Student: What surface of the target, SFRICE_004315 from Noctuidae, does this 94-residue minibinder cover?

The target is: MNLTGSFNVVVTRLDICHGPKRNDCTNIHATIKNNVSLDVDVVVTENMSPNKAKVFAISNGNEMMRLQLSKPCENLFVNPILTNLVNLTKNCIVKKGHYKFSLNYEEILRAYYGGLHLYGLYTFKSILYGDQCNFSCTIIEVQISRT

The starting binder is: MKLKKISSVEELIDYLEEMKIDDSTDRVLAFDDGDNTEVPDIESDNYDTLYLRDLEEGTAYYIFTSVKTGEKGYLVFEITDDGKLKFKGFYVEE

Tutor: It covers an exposed strand and nearby loops. The binder's second strand pairs with the backbone of target Met64, Arg66 and Gln68, amid hydrophobic and positively charged side chains. All structures and outcomes here are computed, and none has been measured. Each trial changes the reference, meaning the best binder so far.

Student: Binder Glu57 has no lasting target contact. Is binding diminished in the E57T variant?

Tutor: No, predicted binding is about the same, so the reference stays. Thr57 also makes no lasting contact, though binder Glu56 gains a hydrogen bond to target His117.

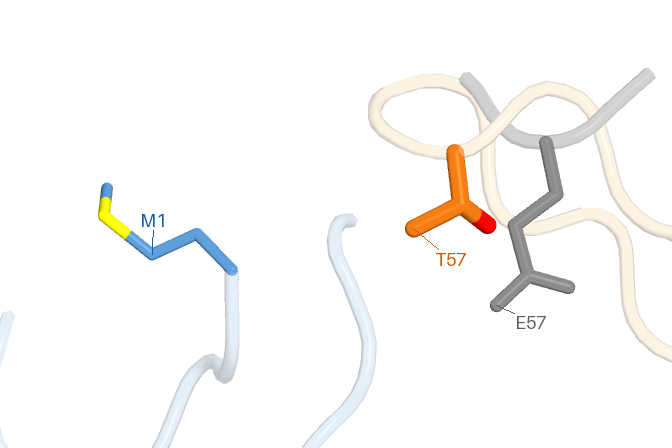
E57T near target Met1, with the old side chain gray, the new one orange and target residues blue. Only one of the repeated predictions is pictured each time, with dashes for its possible hydrogen bonds; the text goes by what most predictions agree on, which may be fewer bonds.

Student: Binder Leu50 rests against target Met65 and Leu67, while binder Asp54 has no regular partner. Is L50N/D54P a stronger binder than the reference, or a weaker one?

Tutor: A far weaker one, by prediction, with no reliable bound arrangement. Asparagine may suit the hydrophobic patch poorly, and proline may distort the strand.

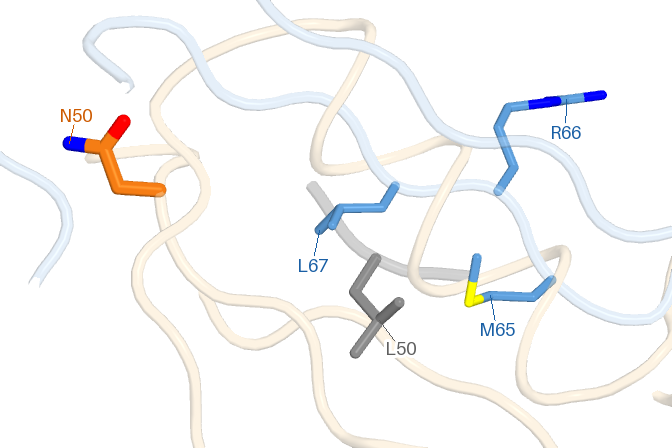
L50N overlaid on the reference, with target Met65, Arg66 and Leu67.

Student: Binder Tyr47 hydrogen-bonds through its backbone to target Ser70. How does Y47S alter the interaction?

Tutor: The modelled interaction is greatly diminished, and the binder's placement becomes uncertain. Serine could make the same backbone bond, so that contact doesn't explain the loss.

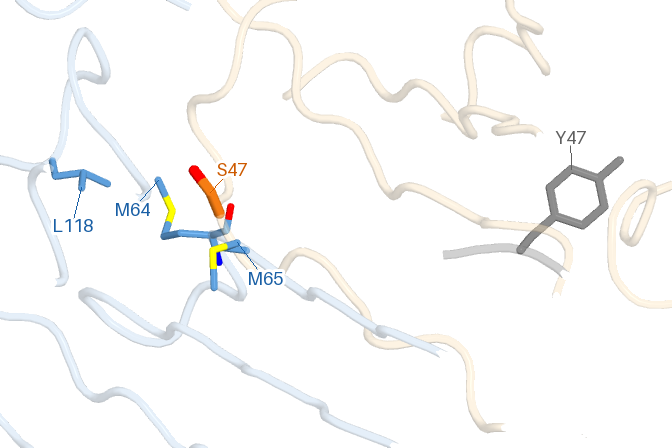
Y47S overlaid on the reference, with target Met64, Met65 and Leu118.

Student: Besides that Tyr47 bond, binder Ile42 grazes target Gln68, binder Glu43 forms a salt bridge with target Lys54, and binder Glu56 leans on target His117. Does I42V/E43Q/Y47I/E56K help or hurt?

Tutor: It hurts badly in the prediction, leaving no dependable complex. Losing negative charge beside a positive surface is one possible cause.

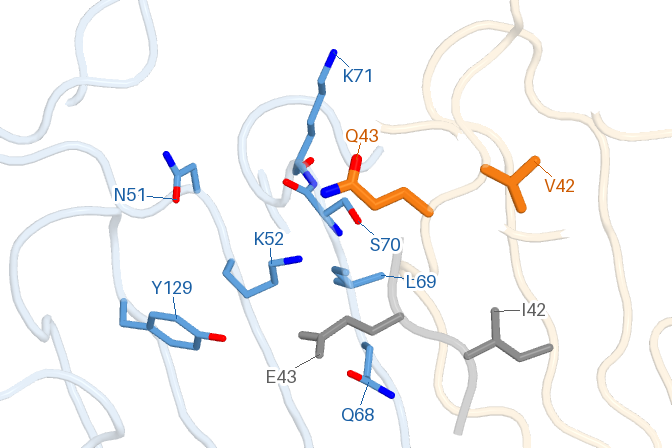
E43Q and I42V overlaid on the reference, with target residues including Lys52 and Gln68.

Student: Binder Tyr62 only brushes target Gln68. If Y62K were built, would it beat the reference?

Tutor: Probably not; it is expected to fall far short, with no clear docking position. So light a contact explains little, but the ring may support the binder's fold from its third strand.

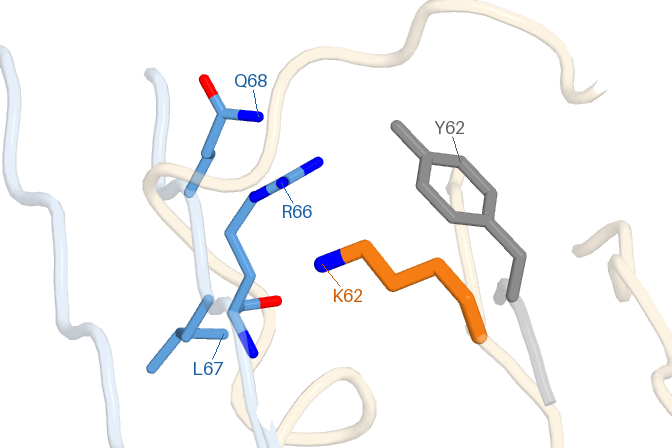
Y62K overlaid on the reference, with target Arg66, Leu67 and Gln68.

Student: Binder Thr49 pairs backbones with target Gln68, and binder Asp54 remains unengaged. Would skipping T49H/D54V mean missing a better binder?

Tutor: No, predicted binding declines sharply, and no convincing complex emerges. Threonine favors strands, so replacing it may loosen the pairing, though D54V could also contribute.

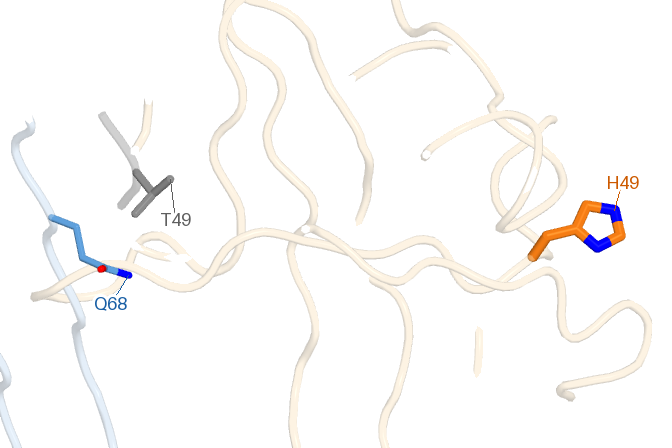
T49H overlaid on the reference, with target Gln68.

Student: Is binding diminished in D45K/R53N/D54I/V67W? Binder Asp45 bridges to target Lys52, binder Arg53 pairs with and lies against target Met64, and binder Val67 touches target Lys71.

Tutor: Yes, predicted binding is greatly diminished, and the placement is unresolved. Charge reversal near target Lys52 or tryptophan's bulk could be responsible, but neither is tested alone.

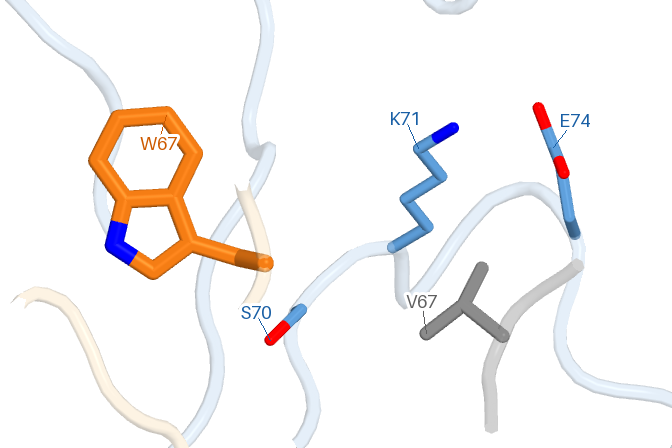
V67W overlaid on the reference, with target Ser70, Lys71 and Glu74.

Student: Binder Lys68 sits in a loop without persistent target contact. Which describes K68E better, stronger or weaker?

Tutor: Stronger, as computed, and it becomes the reference. Glu68 has no persistent contact either, and binder Asp41 loses its hydrogen bond to target Gln68, so contacts don't explain the gain. Longer-range attraction to the target's lysines might.

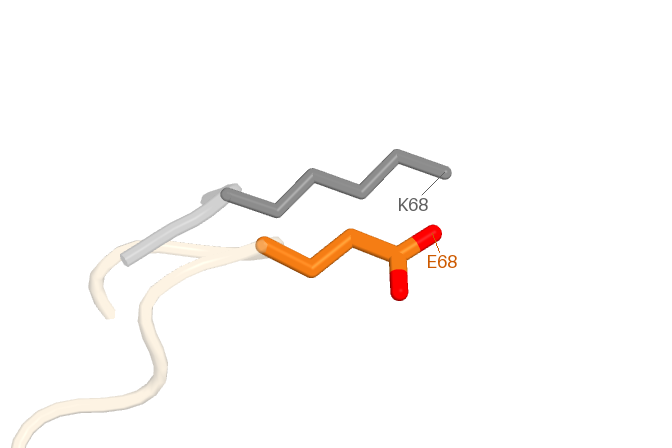
K68E, with no target residue close enough to draw.

Student: Binder Asp48 lies against target Leu69 and hydrogen-bonds to target Ser70 at both backbone and side chain. What does D48H do to the interaction?

Tutor: The predicted interaction is diminished. His48 still touches both residues but keeps only the bond to the backbone, and binder Val67 loses contact with target Lys71. The ring may fit awkwardly here.

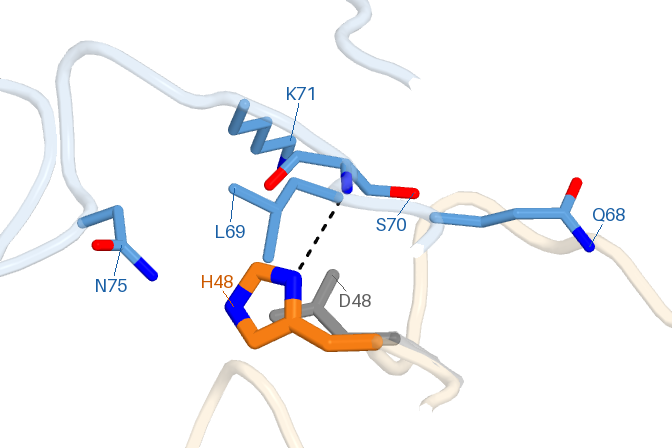
D48H with target residues including Leu69, Ser70 and Lys71.

Student: Returning to binder Leu50, against target Met65 and Leu67, does L50I help or hurt?

Tutor: It hurts predicted binding. Ile50 keeps both partners, and binder Asp45 gains a backbone hydrogen bond to target Ser70. This suggests that leucine's shape matters as well as its hydrophobicity.

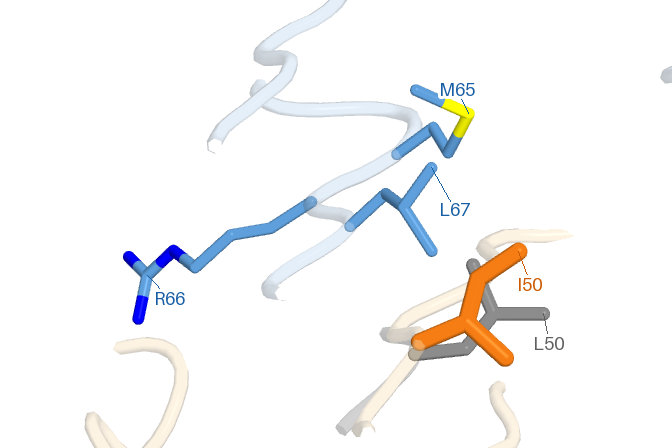
L50I with target Met65, Arg66 and Leu67.

Student: Binder Tyr51 lies across target Glu63 and Arg66, pairing backbones with the latter, and binder Leu55 touches target Met64. Would Y51K/L55I outdo the reference if built?

Tutor: Probably not; it is predicted to fall far short, without a settled binding position. Lysine removes the aromatic surface and may repel target Arg66, though L55I could share the blame.

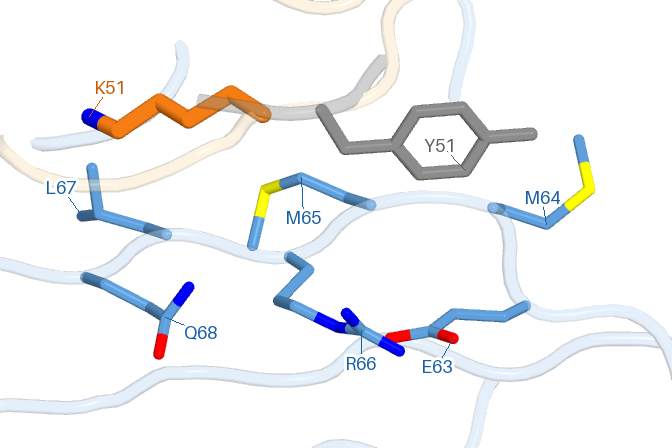
Y51K overlaid on the reference, with target residues including Glu63 and Arg66.

Student: I'm tempted to drop E43F/D54A, which replaces the binder's Glu43, bridged to target Lys54, and its unengaged Asp54. Would I miss a better binder?

Tutor: No, computed binding declines steeply, with no trustworthy arrangement. Phenylalanine cannot form that salt bridge, which plausibly contributes.

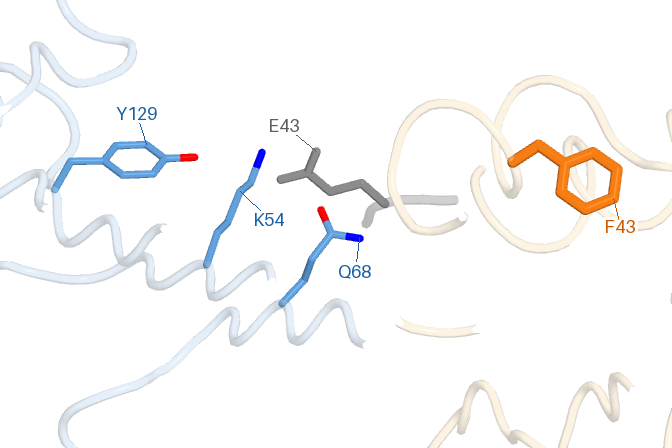
E43F overlaid on the reference, with target Lys54, Gln68 and Tyr129.

Student: E43W/D48L replaces that same glutamate and binder Asp48, the partner of target Leu69 and Ser70. Is binding diminished?

Tutor: Yes, severely in the prediction, and the docking is uncertain. Neither new side chain can reproduce the acids' polar contacts, which may matter, but their effects can't be separated.

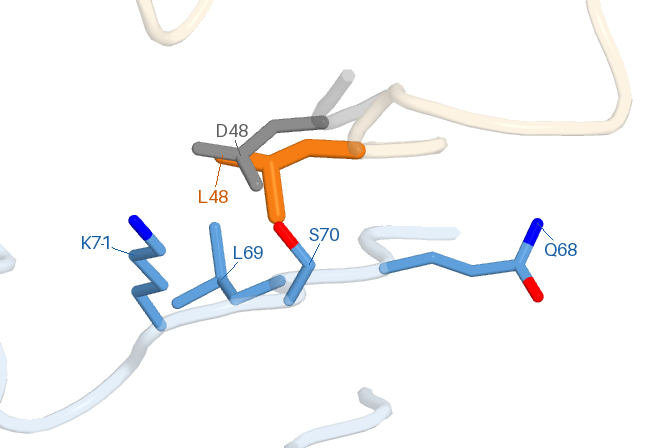
D48L overlaid on the reference, with target residues including Leu69 and Ser70.

Student: Binder Pro40 hydrogen-bonds through its backbone to target Arg66. Binder Tyr47 and Glu56 now just skim target Ser70 and His117, respectively, and binder Val67 meets target Lys71. Is P40D/Y47F/E56Q/V67A stronger or weaker?

Tutor: Much weaker, as modelled, with no well-defined complex. Losing proline's rigidity may unsettle its loop, though any of these changes could contribute.

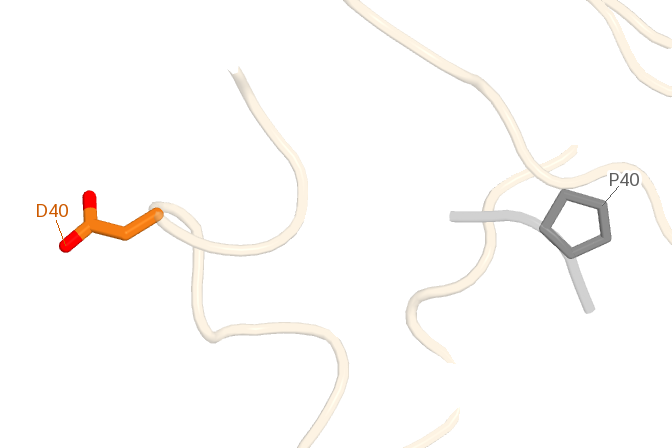
P40D overlaid on the reference, with no target residue close enough to draw.

Student: Binder Phe31 has no stable target contact, and binder Val67 still rests on target Lys71. How does F31M/V67N alter the interaction?

Tutor: The predicted interaction is enhanced, and both changes join K68E in the reference. Binder Asn67 hydrogen-bonds to target Ser70, binder Glu56 settles against target His117, and binder Met31 stays unengaged. The new hydrogen bond may help, but an indirect effect of F31M remains possible.

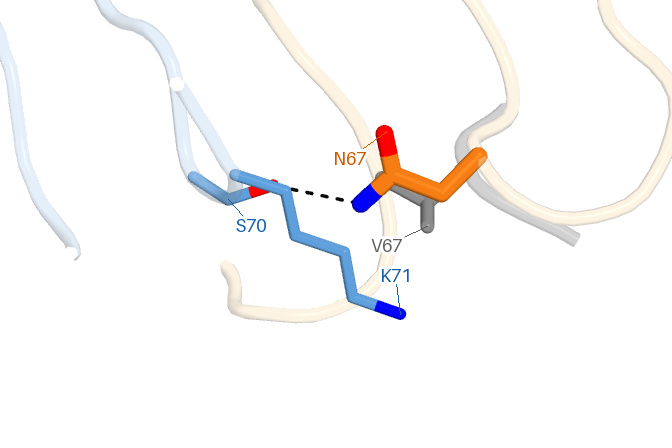
V67N with target Ser70 and Lys71.

Student: Does D48M/L55E/E57T/T65Q help or hurt? Binder Asp48 holds target Leu69 and Ser70, binder Leu55 touches target Met64, and binder Glu57 and Thr65 lack regular partners.

Tutor: It helps predicted binding and becomes the reference. Binder Met48 nestles against target Leu67 and Leu69, while binder Glu55 still touches target Met64. Binder Thr57 and Gln65 graze target His117 and Phe77, respectively.

Elsewhere, binder Glu43 takes over the salt bridge to target Lys52 from binder Asp45. Binder Leu52 reaches target Leu116, binder Asp54 hydrogen-bonds to target His117, and binder Asn67 loses its bond to target Ser70. Flexible methionine may fit the target's leucines better than histidine or branched leucine does, but no single change can be credited.

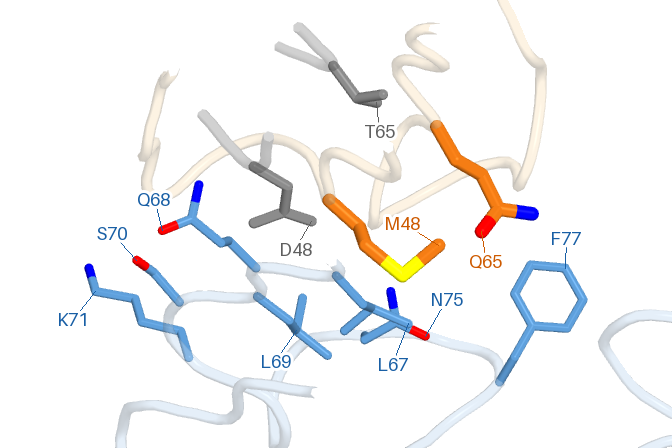
D48M and T65Q with target residues including Leu67, Leu69 and Phe77.

Student: Binder Ile42 and Arg53 make backbone bonds to target Gln68 and Met64, respectively. Binder Asn67 now hydrogen-bonds to target Asn75 and pairs backbones with target Leu76, which binder Glu68 brushes. Would I42Y/R53M/N67D/E68M beat the reference?

Tutor: Probably not; it is expected to fall far short, with no reliable placement. It may disturb the loop's hydrogen bonds, and it removes the previously favorable Glu68, but the cause isn't isolated.

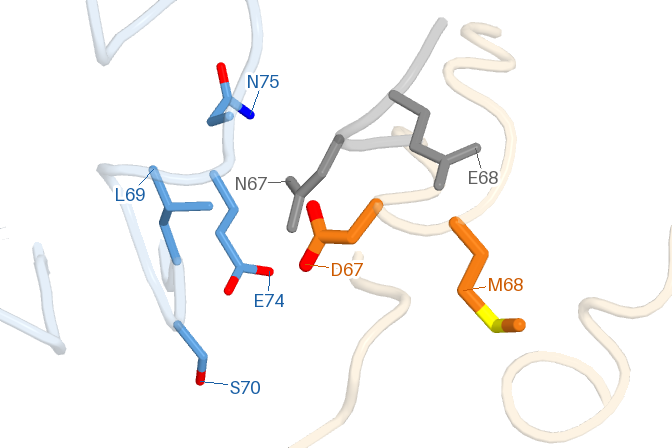
N67D and E68M overlaid on the reference, with target Leu69, Ser70, Glu74 and Asn75.

Student: Which design is best overall?

Tutor: The one carrying F31M/D48M/L55E/E57T/T65Q/V67N/K68E. It is predicted to bind far better than the start, with a confidently modelled interface.

Its sequence is: MKLKKISSVEELIDYLEEMKIDDSTDRVLAMDDGDNTEVPDIESDNYMTLYLRDEETGTAYYIFQSNETGEKGYLVFEITDDGKLKFKGFYVEE

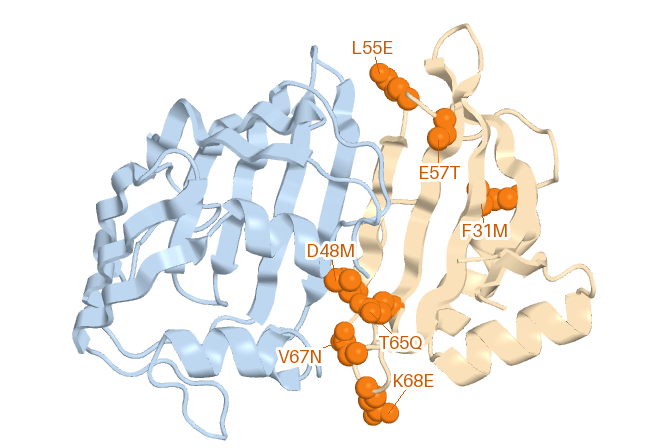
The final complex, with the target pale blue, the binder pale orange and side chains that differ from the start as orange spheres.

Student: So what does this target want from a binder?

Tutor: The predictions favor a strand whose Thr49, Tyr51 and Arg53 pair backbones with target Gln68, Arg66 and Met64. Along it, hydrophobic binder Met48, Leu50 and Leu52 cover target Met65, Leu67, Leu69 and Leu116, while aromatic binder Tyr51 lies over target Glu63 and Arg66.

Around that core, they favor acids: binder Asp41 meets target Arg66, binder Glu43 meets target Lys52 and Lys54, binder Asp45 meets target Lys71, and binder Glu56 meets target Arg146. Binder Asp54 and Asn67 add hydrogen bonds to target His117 and Asn75, respectively.

In the binder, single changes argue against serine at 47, histidine at 48, isoleucine at 50 and lysine at 62 or 68. Combined changes suggest, less firmly, avoiding proline in the paired strand and keeping the negative charge of Glu43.